Antibody replacements against a terminase small subunit

The target was the terminase small subunit from an unclassified Caudoviricetes virus.

Target sequence: MSDLQRIERGHKRAMGWMKNNPGRPMPAHIKRSLNEFHALEELRLQQQDKRALEDWERDPRPVEEKGVPPVPSGRQVVLPPHLAHGMIRALAELNARQEAANG

Starting antibody Fv, with heavy and light chains each numbered sequentially: VH: EVQLVESGGGLVQPGGSLRLSCAASEFTISNYVMSWVRQAPGKGLEWVSVIIRSRYVAYADSVKGRFTISRDSSKNTLYLQMNSLRAEDTAVYYCAREEYNGGFAYWGQGTLVTVSS VL: DIQMTQPPSPLFASVGDRVTITCRASQSIIAKLAWYQQKPGKAPKLLIYKAWNLQSGVPSRFSGSGSETEFTLTISSLQPDDFATYYCQQYYRFPYTFGQGTKVEIK

The predicted pose of the binder on its target:
Amino acid sequence: MSDLQRIERGHKRAMGWMKNNPGRPMPAHIKRSLNEFHALEELRLQQQDKRALEDWERDPRPVEEKGVPPVPSGRQVVLPPHLAHGMIRALAELNARQEAANG
Amino acid sequence: EVQLVESGGGLVQPGGSLRLSCAASEFTISNYVMSWVRQAPGKGLEWVSVIIRSRYVAYADSVKGRFTISRDSSKNTLYLQMNSLRAEDTAVYYCAREEYNGGFAYWGQGTLVTVSS
Amino acid sequence: DIQMTQPPSPLFASVGDRVTITCRASQSIIAKLAWYQQKPGKAPKLLIYKAWNLQSGVPSRFSGSGSETEFTLTISSLQPDDFATYYCQQYYRFPYTFGQGTKVEIK
């Protein structure tokens, strides 16, 4: 099971738990699953912001024609080093899945 | 203790300009994400602008092109330059420090800006 | 832009009541949600960050829950000090946006 599949399964389980236990304090393992999925989504947003800025910078037109540079959509995320490889692999797989679906 | 003190509010005619200041104490303002948030009399909270420690700024659509957020690290002070003021800009303006995990934990007392003929 | 929707104001309650205030986001904000309390003439006070984390110095009768698009703030036993207006706010994407506020008033 890939890192992406594990993260997605954990998120689905956590969302199901919350639906079935409204108003109850969340157990630590549910919080961990949500936090892991949320970190992946934050990295995806960061990647989108970075690509948008890079595309704007590569556009050779004068600033007066191409407009203002894109702003970040949110705050930057800094991953703990021990999570970085798994999250990077999960993000790469997500991107590959998205390209295949669009293609 | 962390403190934020806004100043520079007052009465201004439509089309006028005003600069708000937010003096920070007990922390270095350039190390934090800082925002301006406003509240029209009797109304809810509206986020206005943010500056992220290095060079990124963002604005609410209602103020883009008219308002400029900036800071002066030597004075440990955040600014909001407001040009082309309109009646709908009338509000109490707060500066706020965003915490690492999110949320505005520290706010100033606010400074009132009234835009009226 | 992400719209944050809170229930109609005011919400009438009595001391001792369990009070639940909801907040809905127009798209997923994961858990990038804060709750604030505001009393007349004062700056907002942060209660909850990251949807379910209690800010330091906030009484334990306050709690938060939710993820993605639906969130709740709960006051387990309303105290006289809790009559105020409550705002949710997303910090997932700029522009940051607040709900319209829910005023808790004495019944």

Every structure and binding outcome here was predicted by modelling, and none was measured.

1. The first mutant changed light isoleucine 30 to valine, in CDR-L1, where Ile30 lay against target His38 and Glu41. Introducing valine lowered the predicted affinity. The complex could not be modelled reliably, so the cause was uncertain, though a side chain one carbon shorter may have reached this helix less well. The starting design was kept.

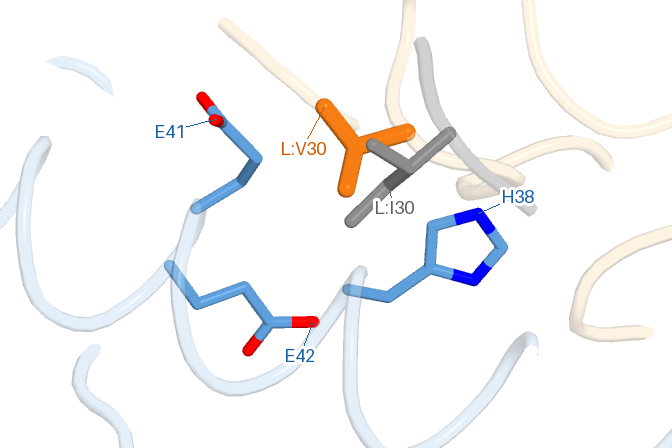
Light isoleucine 30 to valine beside target His38, Glu41 and Glu42, with the old side chain gray, the new one orange and target residues blue. Dashes in these pictures mark polar contacts in a single prediction; the text goes by what most predictions agree on, which may be fewer bonds.

2. Light lysine 32 to tyrosine removed a CDR-L1 salt bridge with target Glu42. Swapped into the starting design, tyrosine boosted predicted binding and was carried forward. It hydrogen-bonded to Glu42 and rested against both that residue and target Arg75. A neutral, polar ring probably suited a spot between opposite charges better than lysine did.

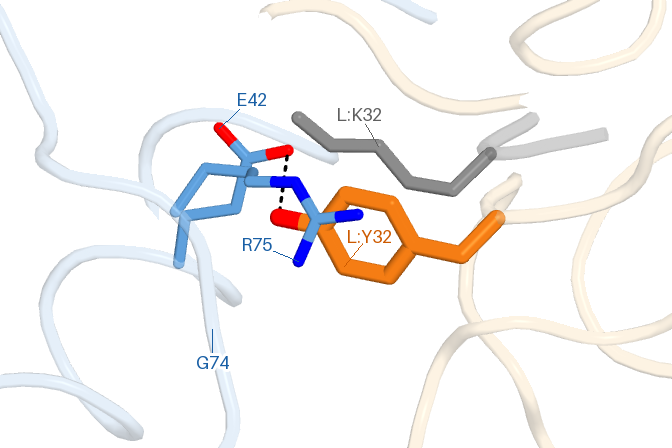
Light lysine 32 to tyrosine, with target Glu42, Gly74 and Arg75.

3. Light alanine 31 to aspartate altered a CDR-L1 residue that only grazed target His38. Bearing this replacement, the antibody was predicted to bind with about unchanged strength, and alanine stayed. Asp31 hydrogen-bonded to His38 but sat near the like charge of target Glu42, while heavy Glu98 lost its salt bridge to target Arg75. Gains and costs may have cancelled.

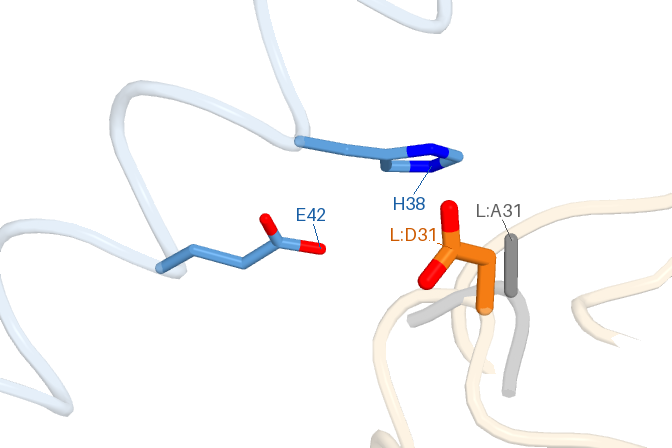
Light alanine 31 to aspartate, with target His38 and Glu42.

4. Light isoleucine 30 to tyrosine put a ring at the contact with target His38 and Glu41. This was an affinity-reducing change in the model and was dropped. Tyr30 kept both contacts and added target Phe37, but light Arg18 lost touch with target Pro22 and Gly23. The bulk may have shifted the light chain. With valine also worse, this site seemed to prefer isoleucine's size and shape.

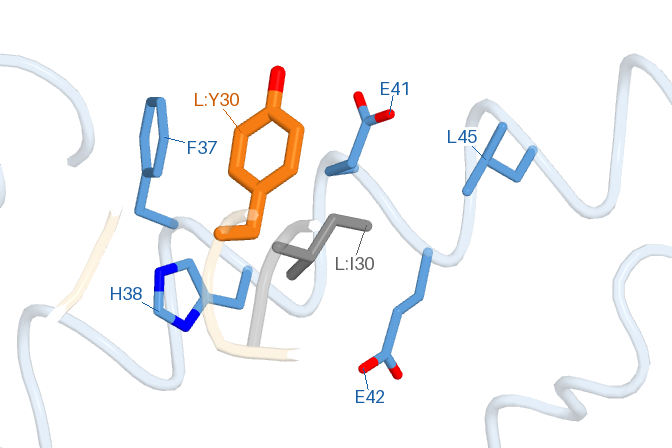
Light isoleucine 30 to tyrosine, with target Phe37, His38, Glu41, Glu42 and Leu45.

5. Light alanine 31 to serine added a hydroxyl at the slight contact with target His38. The replacement weakened predicted binding and was set aside. Ser31 hydrogen-bonded to His38, as aspartate had, so that bond alone was apparently no advantage. The contacts did not explain the loss.

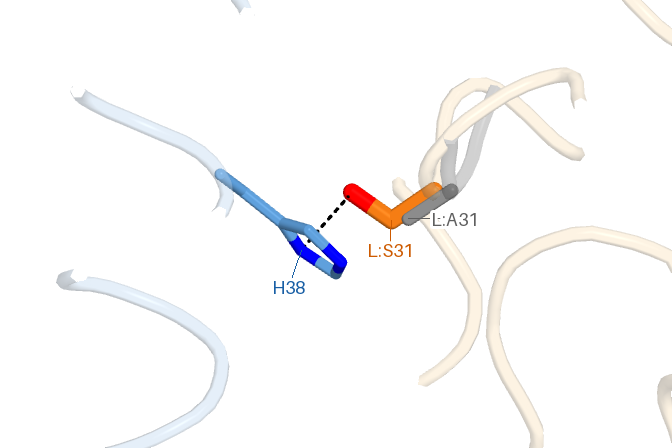
Light alanine 31 to serine, with target His38.

6. Light alanine 31 to leucine placed a larger nonpolar group by target His38. For predicted binding it was detrimental, and alanine again remained. Leu31 pressed against His38, while light Trp52 in CDR-L2 lost its own contact with that histidine. Leucine may simply have displaced a useful neighbor.

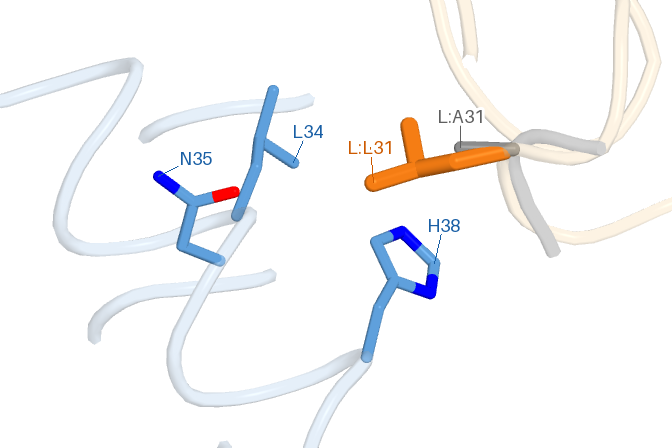
Light alanine 31 to leucine, with target Leu34, Asn35 and His38.

7. Light tyrosine 92 to aspartate replaced a CDR-L3 ring that leaned on target Leu45. Introducing aspartate sharply lowered the predicted affinity, and tyrosine was retained. No trustworthy model of the complex emerged. A short, charged side chain would probably cover leucine poorly and pay a price for shedding water.

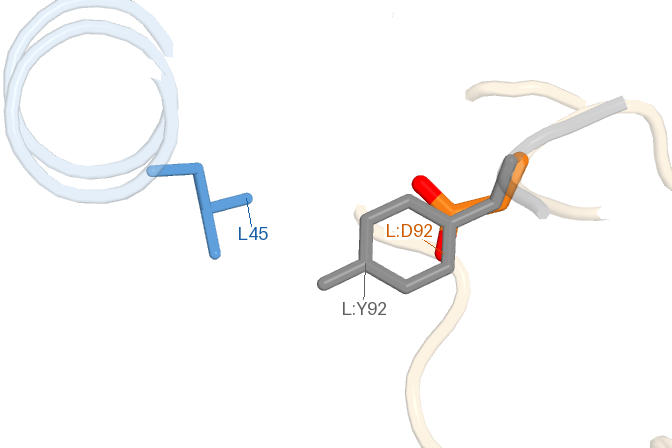
Light tyrosine 92 to aspartate, with target Leu45.

8. Light tyrosine 92 to leucine changed the same partner of target Leu45. Swapped into the best design so far, leucine boosted predicted binding and was adopted. It preserved the Leu45 contact, and neighboring light Arg93 gained a salt bridge to target Asp49. Taken with the aspartate mutant, this suggested a need for a nonpolar surface, though not necessarily a ring.

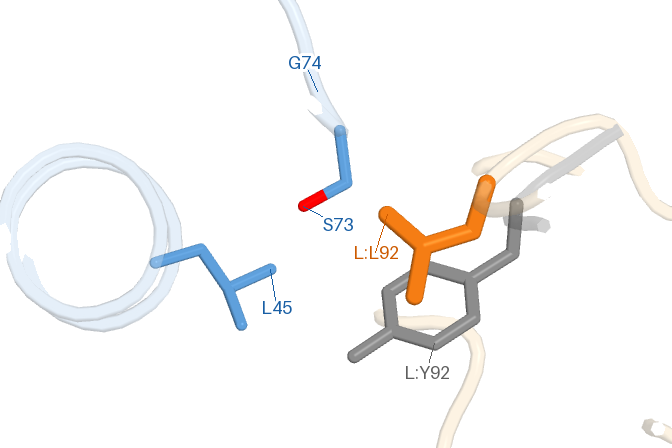
Light tyrosine 92 to leucine, with target Leu45, Ser73 and Gly74.

9. Light phenylalanine 94 to proline altered a CDR-L3 residue that by then lay against target Val71. Bearing proline, the antibody was predicted to bind more strongly, and this became the best design so far. Pro94 merely brushed target Val71 and Pro72, so added contact could not explain the gain. Proline restricts the backbone and may have held the loop in a favorable shape.

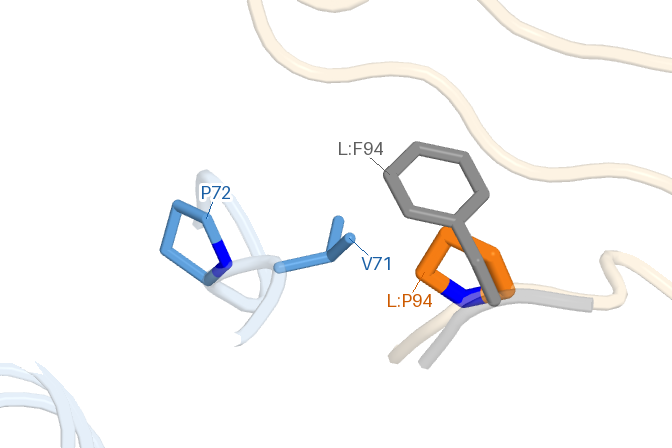
Light phenylalanine 94 to proline, with target Val71 and Pro72.

10. Heavy valine 57 to threonine changed a CDR-H2 residue in marginal contact with target Val71. The change was essentially affinity-neutral in the model, and valine stayed. The similarly shaped Thr57 touched Val71 just as lightly, probably too lightly for its polarity to matter.

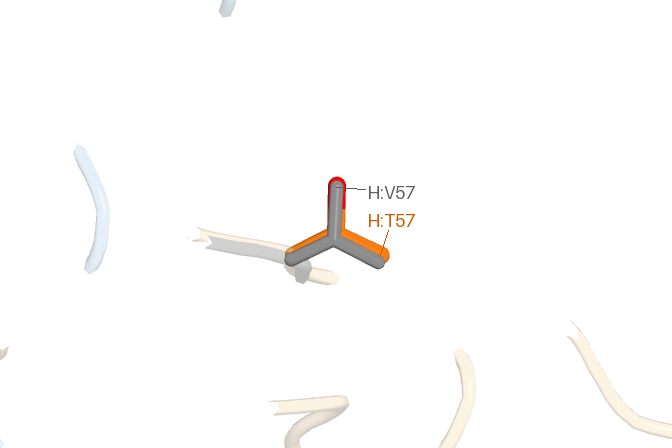
Heavy valine 57 to threonine, with no target residue close enough to draw.

11. Heavy arginine 53 to lysine involved a CDR-H2 residue without a lasting target contact. The replacement had little effect on predicted binding and was not kept. Lys53 also stayed clear of the target, and with the positive charge preserved, there was presumably little to gain or lose.

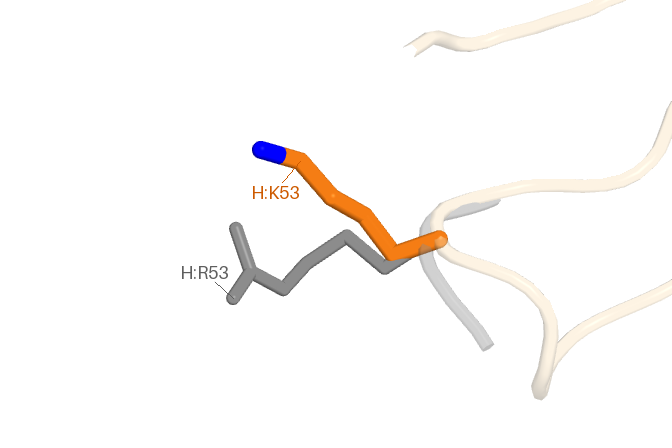
Heavy arginine 53 to lysine, with no target residue near enough to show.

12. This mutant combined heavy valine 57 to isoleucine, heavy tyrosine 100 to leucine in CDR-H3, and light alanine 31 to aspartate. The old residues only grazed target Val71, Gln76 and His38, respectively. For predicted binding the combination was beneficial, and all three were carried forward. Heavy Ile57 skimmed target Val68 and Val71, heavy Leu100 made no persistent contact, and light Asp31 hydrogen-bonded to target His38, again near Glu42. Heavy Tyr56 extended onto target Pro69 and Pro70, which may have helped. No single replacement could be credited, and aspartate alone had been neutral in an earlier design.

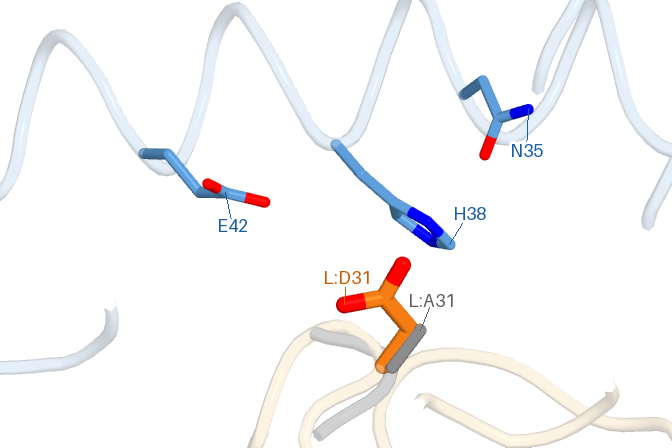
Light alanine 31 to aspartate, with target Asn35, His38 and Glu42.

13. Light lysine 50 to histidine altered a CDR-L2 residue that formed a salt bridge with target Glu42. Introducing histidine greatly lowered the predicted affinity, so lysine stayed. The mutant's placement on the target was too uncertain to interpret. Histidine is shorter and mostly uncharged at neutral pH, and so probably could not sustain the bridge.

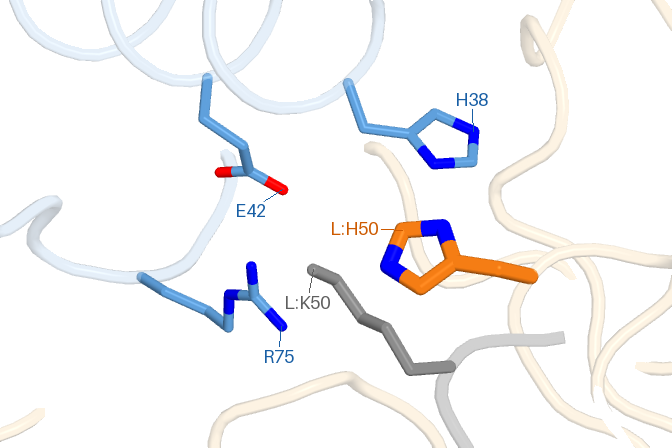
Light lysine 50 to histidine, with target His38, Glu42 and Arg75.

14. Heavy arginine 55 to glycine removed a CDR-H2 side chain with no consistent target contact. Swapped into the best design so far, glycine impaired predicted binding and was dropped. Gly55 made no lasting contact either, but adjacent heavy Tyr56 lost target Pro70, and light Leu92 lost target Ser73. Glycine's flexibility may have loosened the loop presenting Tyr56.

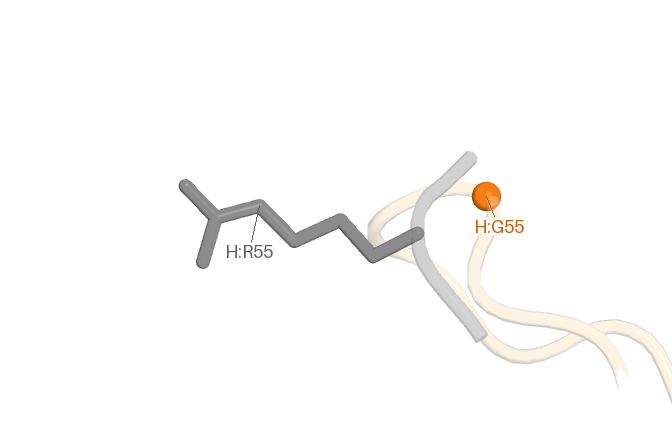
Heavy arginine 55 to glycine, with no target residue close enough to draw.

15. Light proline 94 to threonine replaced a ring that now sat against target Val71. Bearing threonine, the antibody was predicted to bind less strongly, and proline was retained. Thr94 made only a glancing contact with Val71. Since proline had also outdone the larger phenylalanine, backbone restraint seemed a likelier explanation than size.

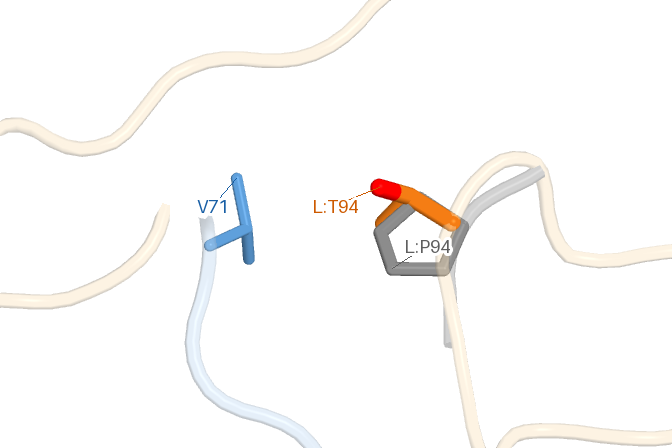
Light proline 94 to threonine, with target Val71.

16. This mutant combined heavy tyrosine 56 to methionine, light lysine 50 to asparagine and light arginine 93 to valine. Tyr56 had covered target Pro69 through Pro72, Lys50 had paired with target Glu42, and Arg93 had hydrogen-bonded to target Ser73. Together they were a strongly affinity-reducing change in the model, and none was kept. No dependable complex was obtained. Losing the Lys50 charge would fit the histidine result, but the blame could not be divided among the three.

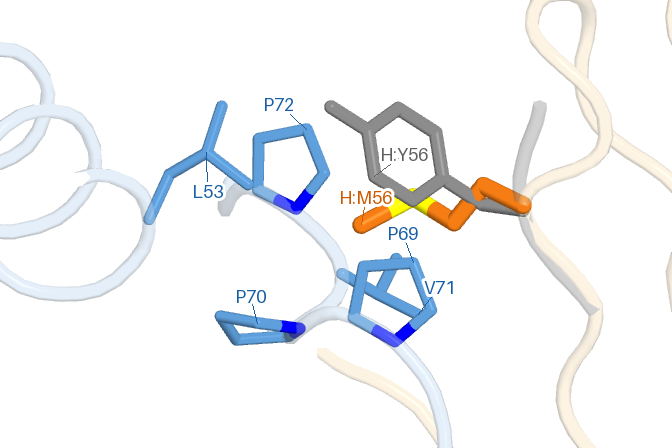
Heavy tyrosine 56 to methionine, laid onto the earlier design's pose, with target Leu53, Pro69, Pro70, Val71 and Pro72.

The best design overall was mutant 12, which carried heavy Ile57 and Leu100 and light Asp31, Tyr32, Leu92 and Pro94. It was predicted to bind far better than the starting antibody, and its interface was modelled with confidence.

Final sequence: VH: EVQLVESGGGLVQPGGSLRLSCAASEFTISNYVMSWVRQAPGKGLEWVSVIIRSRYIAYADSVKGRFTISRDSSKNTLYLQMNSLRAEDTAVYYCAREELNGGFAYWGQGTLVTVSS VL: DIQMTQPPSPLFASVGDRVTITCRASQSIIDYLAWYQQKPGKAPKLLIYKAWNLQSGVPSRFSGSGSETEFTLTISSLQPDDFATYYCQQYLRPPYTFGQGTKVEIK

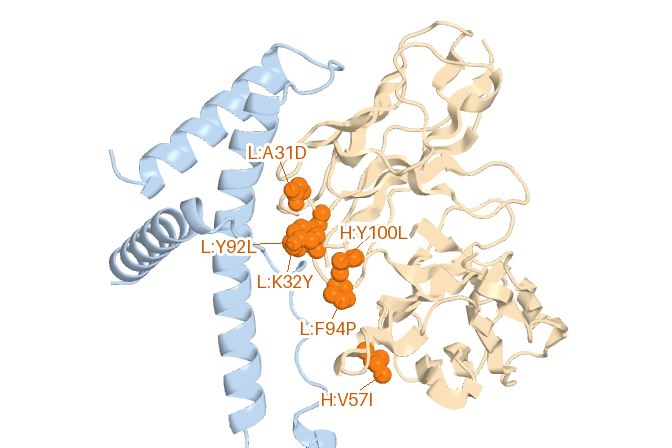
The whole final complex, with the target pale blue, the antibody pale orange and side chains that differ from the start as orange spheres.

Along the target helix from Lys31 to Leu45, the predictions favored a positive charge at light 50 to pair with Glu42, and tyrosine at light 32 to span Glu42 and Arg75. They favored medium-sized nonpolar side chains nearby: isoleucine at light 30 against target His38 and Glu41, and leucine at light 92 against target Leu45. Light 31 accepted alanine or aspartate. Light Trp52, never varied, covered target Met26, Lys31, Leu34 and His38.

Along the target loop from Pro69 to Arg75, the predictions favored proline at light 94 beside Val71. The best model also had the ring of heavy Tyr56 across the prolines, light Arg93 hydrogen-bonded to Ser73 and heavy Glu98 paired with Arg75, although none of these three was tested alone.

The predictions argued against valine or tyrosine at light 30, serine or leucine at light 31, a negative charge at light 92, giving up the charge at light 50, and glycine at heavy 55. They favored side chains that fit without unsettling their neighbors, since an extra contact or hydrogen bond was often not enough.